The binder, an antibody Fv, covered a broad surface of the DUF5648 domain-containing protein from Leucoagaricus sp. SymC.cos. This surface comprised strands rich in aromatic residues, neighbouring loops and two helical stretches, one acidic and the other carrying both basic and acidic side chains.

Target sequence: MSNGVWNDHFYATSSPEIGAAGPGGFVEELPAGYVFLTQVPGTTPLYRCFFPAPANDHFHTANKAEFDEAVSNGCQPVEPVSGTIGFLYSRRVCGAIPLYRVYNPITMDHFYTSNKAERDTAVSSGGYKSEGIVGYVLRA

Starting design: VH: EVQLVESGGDLVKPGGSLKLSCAASRFESENYLMSWVRQTPDKRLEWVATIGDDGDNKYYPDSVKGRFTISRDNAKNTLYLQMSSLRSEDTAMYYCARKLHNSKFYWGQGTSVTVSS VL: DVVMTQTPLSLPVSLGDQASISCRSSQSSNKNNGNMLVHWYLQKPGQSPKVLMYKLPYKSSGVSDRFSGSGSGTDFTLKISRVEAEDLGVYFCSQSLQVLDTFGAGTKLELK

Folding the sequences together gives this model.
């Protein structure tokens, strides 16, 4: 993975998006936005964990209760083990934009994007179900 | 735990109109898909409306399409259901619900609607 | 529309019994038999339904280890290994595979 992006907590973690982008070596991740490394006013932790086989799926939420429930169901926080990977706004302030979460029940994976047209296409014709907004990220 | 509190249920005559409200306890309610689900007197559950996070996508079953309108005011953390042309079959407990984690519902406490002469 | 058929509609038990409730969908929920968009709710008397299990086989927070959910294709089962008084009520299955969420008719778990 090319990781030349400084302080970028930027996710395009969908398997279809990542898998489709890269023939051969490195896979280029699509920019979803930036999160803060430390908490600033108006922000809340962004949690990440991994559902192992058969799902093989990264799960993200800013809702602590949802995260704890995922962990109790086998979702594994890795790097860091706390699961907190940054901080994002809980509502649309300071020019922040929505980070959408969608789920494909056939491929059993989540896809995250801040591009509303991309989210709407995934839902209307891509086989995804909307899971709403995780939180609000800074534009890339 | 998120609290959803419905209001506006009443006794109305057939053909009448009623607007239900659902107040969410947290401002992040705008981040979720929101729904209305009703429980009829025979205790069966029927989904009646869903609205997307930004209010653009609205979905209804045929039983209420054209008579019910779901809407949301994200600034007020409030969900609405405008009901018109009410029928006796619309008598039910109406629950506000939010959908997260692959469309499971978290339910409010309900508000009772009775449609009777 | 996906029809969810629950059996039995009434399940009389004694405390300490094992209970098993079935739900069948009219359409397959997942070809891979991984996570299903099938959910279970428990409605206790005088309360709104509460999520018990979701995206099978996952459990909601705080749900007893006595509960387990399984299934594949069109057939889903909720099991209670040892029924306690707090488990009594009506159990609903539901699906979210389509835009239209649909519910089973319910199974009343009640004392003999």
């Amino acid at each position: 993975m090319s990781n030349g992006v400084w302080n970028d907590h930027f996710y395009a973690t969908s398997s279809p998006e990542i898998g489709a982008a890269g023939p051969g070596g490195f896979v280029e991740e699509l920019p979803a936005g930036y999160v803060f490394l430390t908490q600033v006013p108006g922000t809340t932790p962004l949690y990440r964990c991994f559902f192992p086989a058969p799902a093989n799926d990264h799960f993200h939420t800013a809702n602590k209760a949802e995260f704890d429930e995922a962990v109790s169901n086998g979702c594994q926080p890795v790097e860091p083990v706390s699961g907190t990977i940054g901080f994002l706004y809980s509502r649309r302030v300071c020019g922040a934009i929505p980070l959408y979460r969608v789920y494909n029940p056939i491929t059993m994976d989540h896809f995250y994007t801040s591009n509303k047209a991309e989210r709407d296409t995934a839902v209307s014709s891509g086989g995804y179900k909307s899971e709403g907004i995780v939180g609000y990220v800074l534009r890339a | 735990e998120v609290q959803l509190v419905e209001s506006g249920g009443d006794l109305v005559k057939p053909g009448g109109s009623l607007k239900l409200s659902c107040a969410a306890s947290r401002f992040e309610s705008e981040n979720y898909l929101m729904s209305w689900v009703r429980q009829t007197p025979d205790k069966r559950l029927e989904w009646v409306a869903t609205i997307g996070d930004d209010g653009d996508n609205k979905y209804y079953p045929d039983s209420v399409k054209g008579r019910f309108t779901i809407s949301r005011d994200n600034a007020k953390n409030t969900l609405y259901l405008q009901m018109s042309s009410l029928r006796s079959e619309d008598t039910a407990m109406y629950y506000c619900a939010r959908k997260l984690h692959n469309s499971k519902f978290y339910w409010g406490q309900g508000t009772s609607v009775t449609v009777s002469s | 529309d996906v029809v969810m058929t629950q059996t039995p509609l009434s399940l009389p038990v004694s405390l300490g019994d094992q209970a098993s409730i079935s739900c069948r969908s009219s359409q397959s929920s997942n070809k891979n038999n991984g996570n299903m968009l099938v959910h279970w709710y428990l409605q206790k008397p005088g309360q709104s339904p509460k999520v018990l299990m979701y995206k099978l086989p996952y459990k909601s927070s705080g749900v007893s280890d006595r509960f387990s959910g399984s299934g594949s294709g069109t057939d889903f089962t909720l099991k209670i290994s040892r029924v306690e008084a707090e488990d009594l009520g009506v159990y609903f299955c539901s699906q979210s595979l389509q835009v239209l969420d649909t519910f089973g008719a319910g199974t009343k778990l009640e004392l003999k």

Every structure and outcome described here was computed, and nothing was measured. Numbering runs sequentially along each chain rather than following an antibody scheme. Binder residues carry the prefix VH or VL, and unprefixed residues belong to the target. Each step was made on, and compared with, the best design so far, termed the reference.

In step 1, VL Y58N was predicted to bind far more loosely than the reference, the starting design. The CDR-L2 tyrosine had rested against target F51 and N73. Asparagine probably could not replace that aromatic surface, although the variant could not be placed reliably enough to read new contacts.

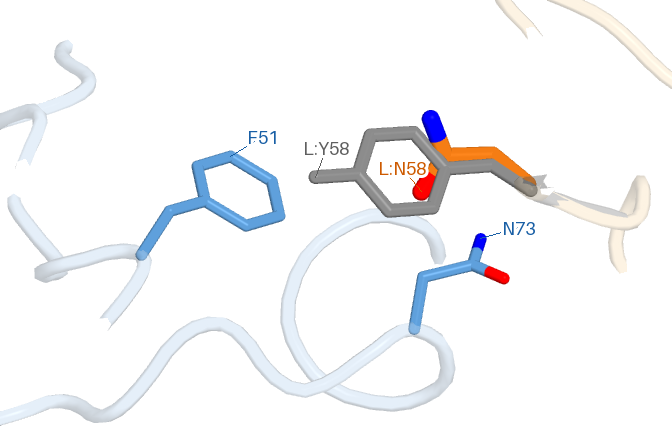
VL Y58N laid onto the earlier design's pose, with the old side chain in gray, the new one in orange and target F51 and N73 in blue. Each close-up shows one of several predicted models, with close polar atoms joined by dashes; the text counts only contacts that most of the models share.

The VL Y54Q variant of step 2 was dropped, as it was predicted to bind the target much worse. This framework tyrosine had hydrogen-bonded to E69 and N73 on the acidic helix while packing against E69. Glutamine can also form hydrogen bonds, yet no dependable complex emerged, suggesting that the ring's reach and rigidity mattered.

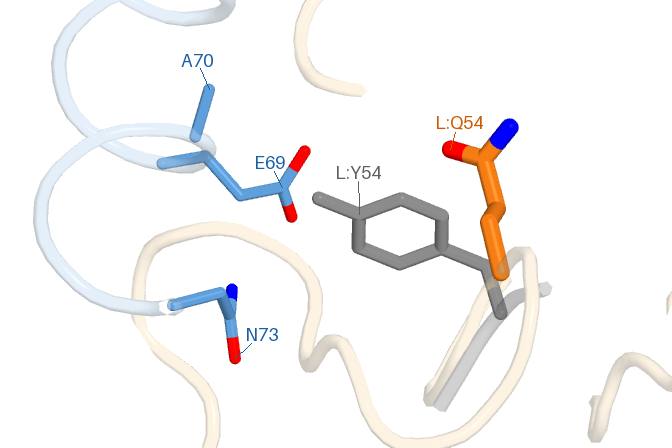
VL Y54Q beside target E69, A70 and N73.

In step 3, with VH D54E/H101N/N102S, predicted recognition of the target was better, and the variant became the reference. VH D54 in CDR-H2 had formed a salt bridge with K116; the longer glutamate instead paired with R92, hydrogen-bonded to Y100 and lay against Y100, K116 and I133. In CDR-H3, VH H101N exchanged packing on F59 for a hydrogen bond to E66, while VH N102S traded Y103 for K129 and still bonded to E131. The glutamate's reach plausibly helped, but no replacement was tested alone.

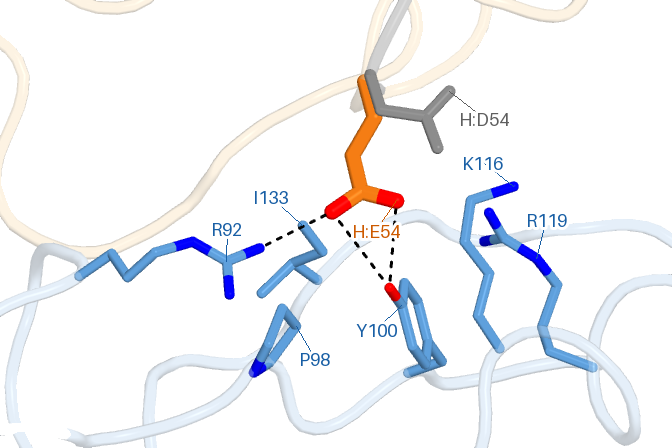
VH D54E among target R92, Y100, K116 and I133.

Step 4, VH S29E/VH S102W/VL S60A, gave a binder expected to be looser than the reference. The tryptophan stayed against K129 but lost the serine's contacts with E131, and a backbone hydrogen bond from VL S96 to K129 disappeared. VH E29 only grazed S90, and VL A60, like its predecessor, hardly reached E69. Bulk in CDR-H3 was therefore a possible cause.

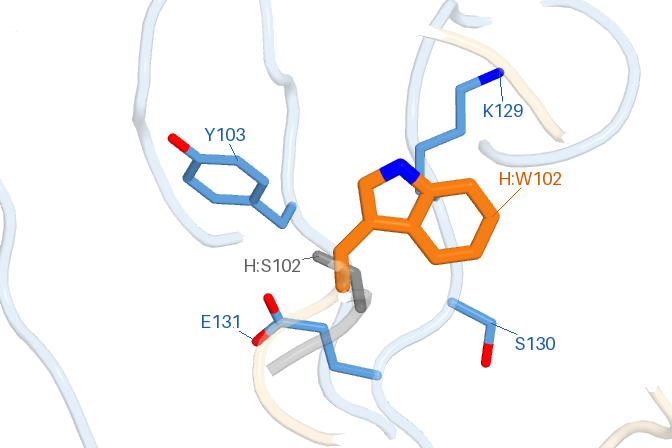
VH S102W with target Y103, K129, S130 and E131.

The VL Y54K variant of step 5 was discarded, with far worse computed binding. No trustworthy arrangement of the complex was found. Although lysine could in principle pair with E69, opposite charge apparently did not substitute for the tyrosine's packing and its hydrogen bonds to E69 and N73.

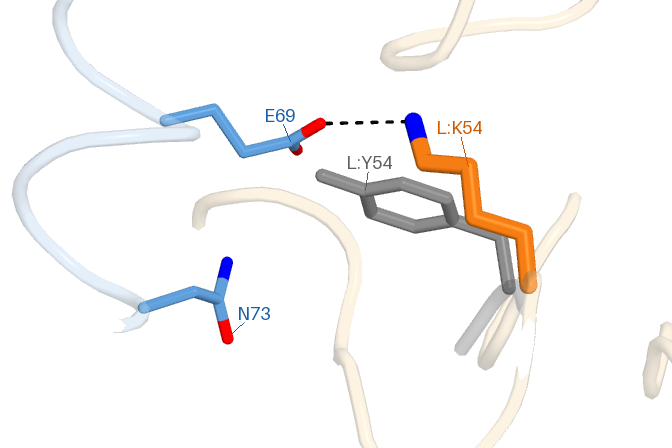
VL Y54K near target E69 and N73.

In the VH Y32F/VH L33T/VL Y54R variant of step 6, predicted recognition was far poorer, and the binder's position was uncertain. The replacements removed the VH Y32 hydroxyl, where there had been a hydrogen bond to N63, shortened the side chain lying against S130, and again took away VL Y54. That last loss may have sufficed, given steps 2 and 5, but it was not isolated here.

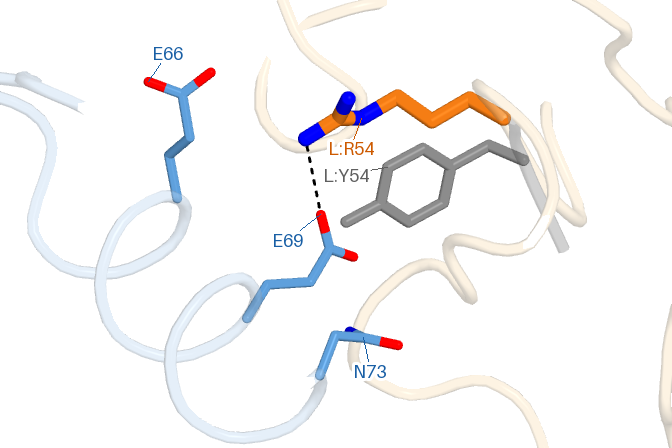
VL Y54R with target E66, E69 and N73.

In step 7, VH D53K was modelled as binding far more loosely than the reference. The CDR-H2 aspartate had formed a salt bridge with R119 and nestled against G132 and I133. The variant yielded no reliable pose, plausibly because a long, positive side chain now faced the arginine.

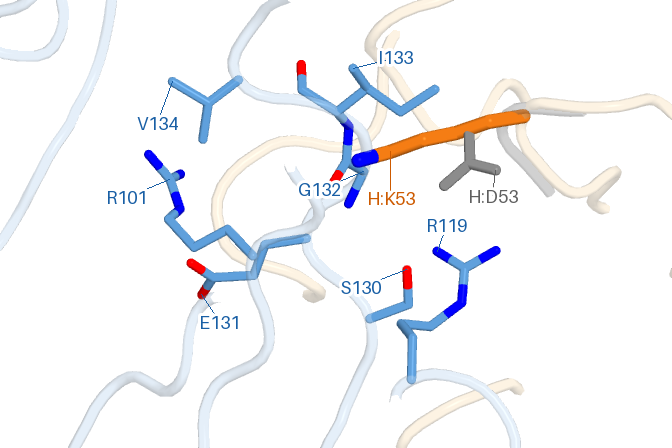
VH D53K laid onto the earlier design's pose, near target R101, R119, G132 and I133.

The VL V99E variant of step 8 was kept as the new reference, being predicted to bind the target better. Neither valine nor glutamate at this CDR-L3 position made lasting contact with the target. A hydrogen bond from VH E30 to Y136 appeared elsewhere, but the contacts offered no direct explanation for the gain.

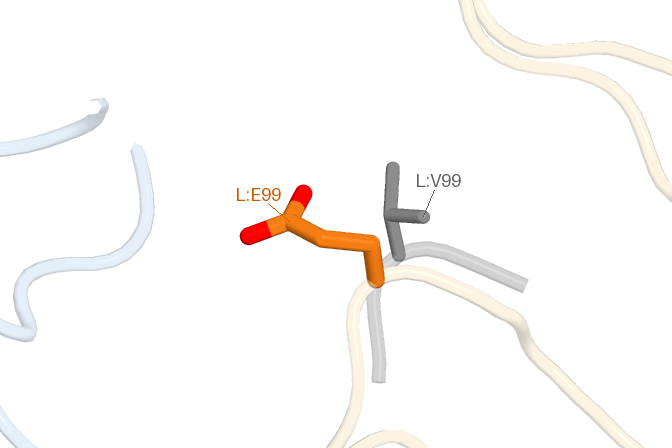
VL V99E, with no target residue close enough to be drawn.

In step 9, with VH N31F/D56E/Y106G, computed recognition was much poorer. Phenylalanine in CDR-H1 preserved the backbone pairing with I133, but lost the asparagine's hydrogen bonds to Y136 and the S90 backbone, packing against Y136 instead. VH E56 retained the salt bridge to K116, and VH Y106G removed a marginal contact with E69. Hydrogen bonds from VH E30 to Y136 and VH N101 to E66 also vanished. Lost polar contacts and a more flexible CDR-H3 could both have contributed.

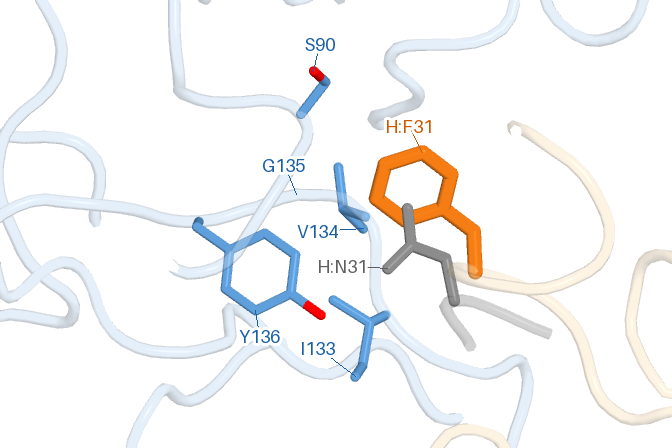
VH N31F beside target S90, I133 and Y136.

Step 10, VH D53T/L100F/S102A, gave predicted binding on par with the reference, which was retained. Threonine still touched I133 but gave up the salt bridge to R119; VH E54 took over that pairing, leaving R92 and Y100. VH F100 lay against E66 as leucine had, and VH A102 held E131 through a backbone hydrogen bond. The neighbouring glutamate may thus have compensated for a neutral replacement of the aspartate.

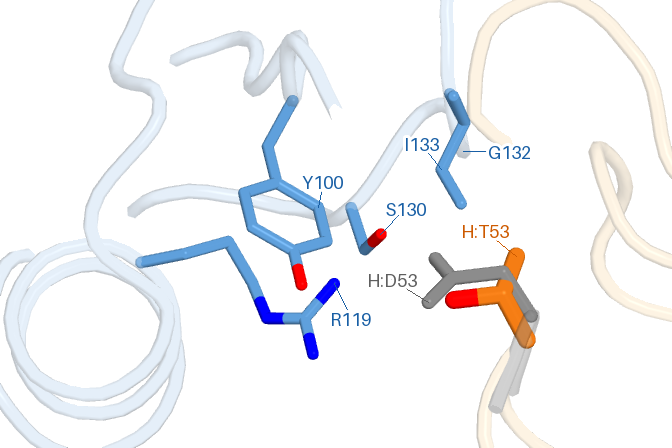
VH D53T with target Y100, R119 and I133.

The VH N101R/VL L37Q/VL S61I variant of step 11 was set aside, as it was expected to bind worse. Arginine settled against F59 without the asparagine's hydrogen bond to E66. VL Q37 kept contact with P105 but not K129. VL I61 packed against D68 and E69 and kept its backbone bond to E69, but lacked the serine's additional hydrogen bond, and VL S60 also lost its bond to E69. The added packing apparently did not offset these losses.

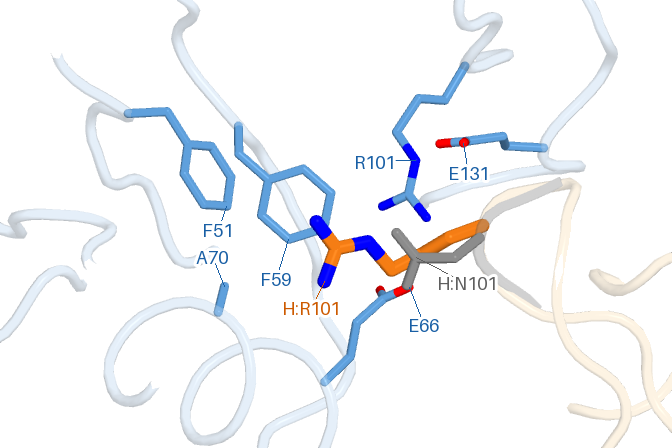
VH N101R among target F51, F59, E66 and R101.

In the VH R98S/VH S102N/VL K55V variant of step 12, predicted recognition was far poorer. VL K55 had lain along Y103 and formed a salt bridge with E131, whereas the short, uncharged valine scarcely reached Y103. VH N102 still bonded to E131 but left K129, VH S98 lost a faint contact with N63, and hydrogen bonds to E66 and E69 disappeared elsewhere. Removal of the lysine was a plausible but unproven cause.

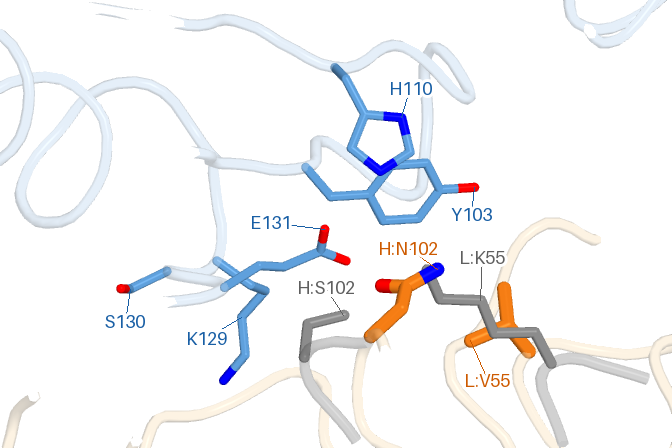
VH S102N and VL K55V with target Y103, K129 and E131.

In step 13, VH E28N/VL N33R/VL M36R was predicted to bind more tightly than the reference and replaced it. In CDR-L1, VL R36 packed against P105 and M108, where methionine had made no stable contact, while VL R33 only brushed that region. VH E28N exchanged a salt bridge with R91 for a hydrogen bond to the S90 backbone. Arginine's long aliphatic stem may have suited the nonpolar patch, but the gain, which came despite some contacts lost elsewhere, belonged to the replacements jointly.

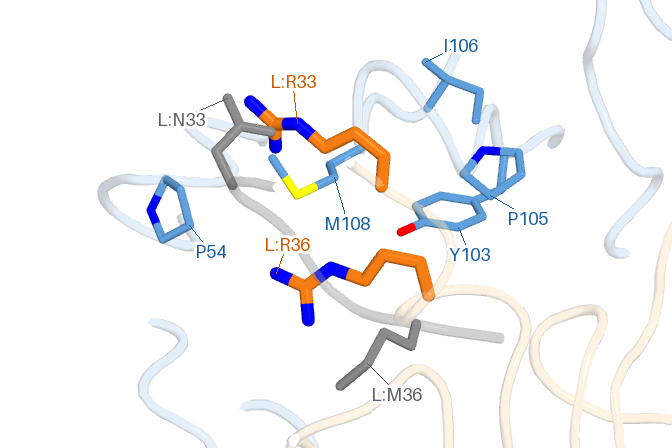
VL M36R and VL N33R near target P105, I106 and M108.

The VH S102H variant of step 14 was dropped for worse modelled binding. Histidine kept a hydrogen bond to E131 and contact with K129, and packed against Y103 in place of E131. The contacts alone did not clearly explain the decline, but together with the tryptophan variant it suggested a preference for a small side chain.

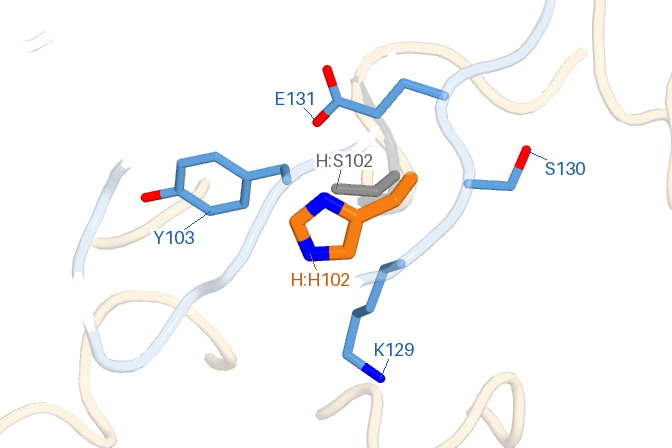
VH S102H beside target Y103, K129 and E131.

In the VL S60D variant of step 15, predicted recognition was intact but no better, so the reference stood. Serine had only skirted E69, and aspartate placed a like charge near it. Elsewhere, VH N57 gained a hydrogen bond to D120 and VH L100 lost contact with E66. This position was probably peripheral enough to tolerate the charge.

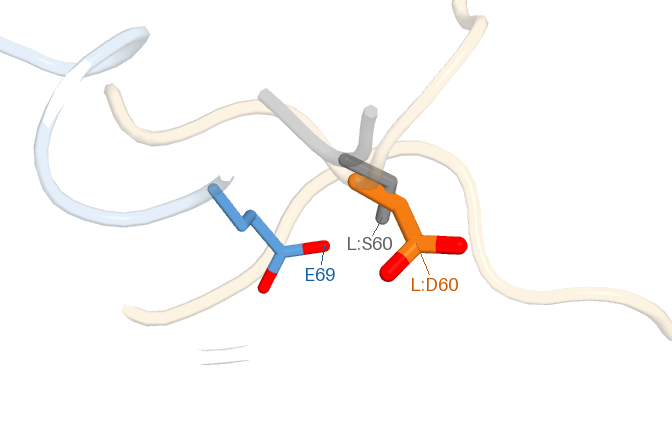
VL S60D next to target E69.

Step 16, VH N31H/VH Y59R/VL Y58L, gave a binder expected to be looser than the reference. Histidine bonded to the backbones of S90 and I133 but, like the earlier phenylalanine, packed against Y136 without hydrogen-bonding to it. VL L58 reached N73 but not F51, and VL Y54 lost its bond to N73. VH Y59R removed only a glancing contact with V123. The changes at either Y136 or F51 and N73 could have been responsible.

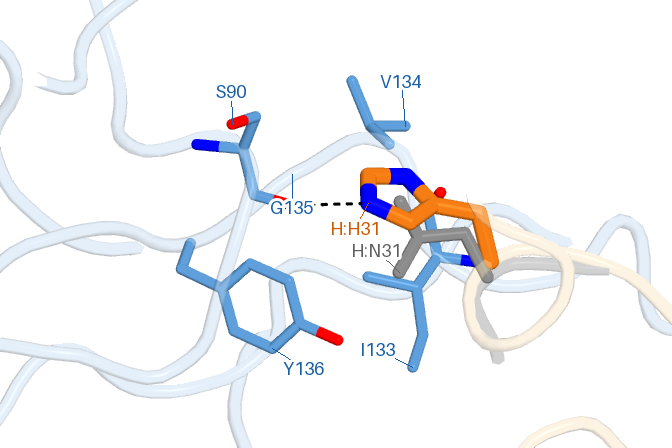
VH N31H with target S90, I133 and Y136.

The best design overall was that of step 13, which was predicted to bind far better than the starting design, with a confidently modelled interface. It carried VH E28N/D54E/H101N/N102S and VL N33R/M36R/V99E.

Final design: VH: EVQLVESGGDLVKPGGSLKLSCAASRFNSENYLMSWVRQTPDKRLEWVATIGDEGDNKYYPDSVKGRFTISRDNAKNTLYLQMSSLRSEDTAMYYCARKLNSSKFYWGQGTSVTVSS VL: DVVMTQTPLSLPVSLGDQASISCRSSQSSNKNRGNRLVHWYLQKPGQSPKVLMYKLPYKSSGVSDRFSGSGSGTDFTLKISRVEAEDLGVYFCSQSLQELDTFGAGTKLELK

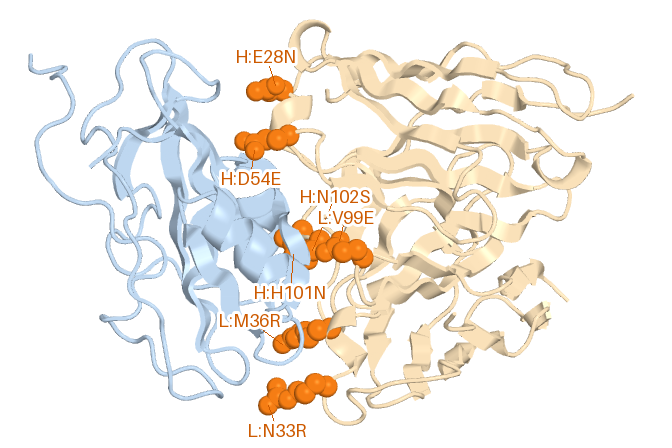
The whole final complex, with the target in pale blue, the binder in pale orange and side chains that differ from the start as orange spheres.

Taken together, the predictions favored tyrosines at VL 54 and VL 58, against E69, N73 and F51, and an acidic CDR-H2, with VH D53, VH E54 and VH D56 facing R119, R92 and K116. They also favored a small residue at VH 102 beside E131 and, for unexplained reasons, glutamate at VL 99. Combined replacements gave weaker support to hydrogen-bonding asparagines at VH 31 and VH 101 for Y136 and E66, lysine at VL 55 for Y103 and E131, and arginine at VL 36 against P105 and M108. The changes to avoid, by the same predictions, were exchanging either VL tyrosine for a nonaromatic residue, placing a positive charge at VH 53, and putting a bulky ring at VH 102.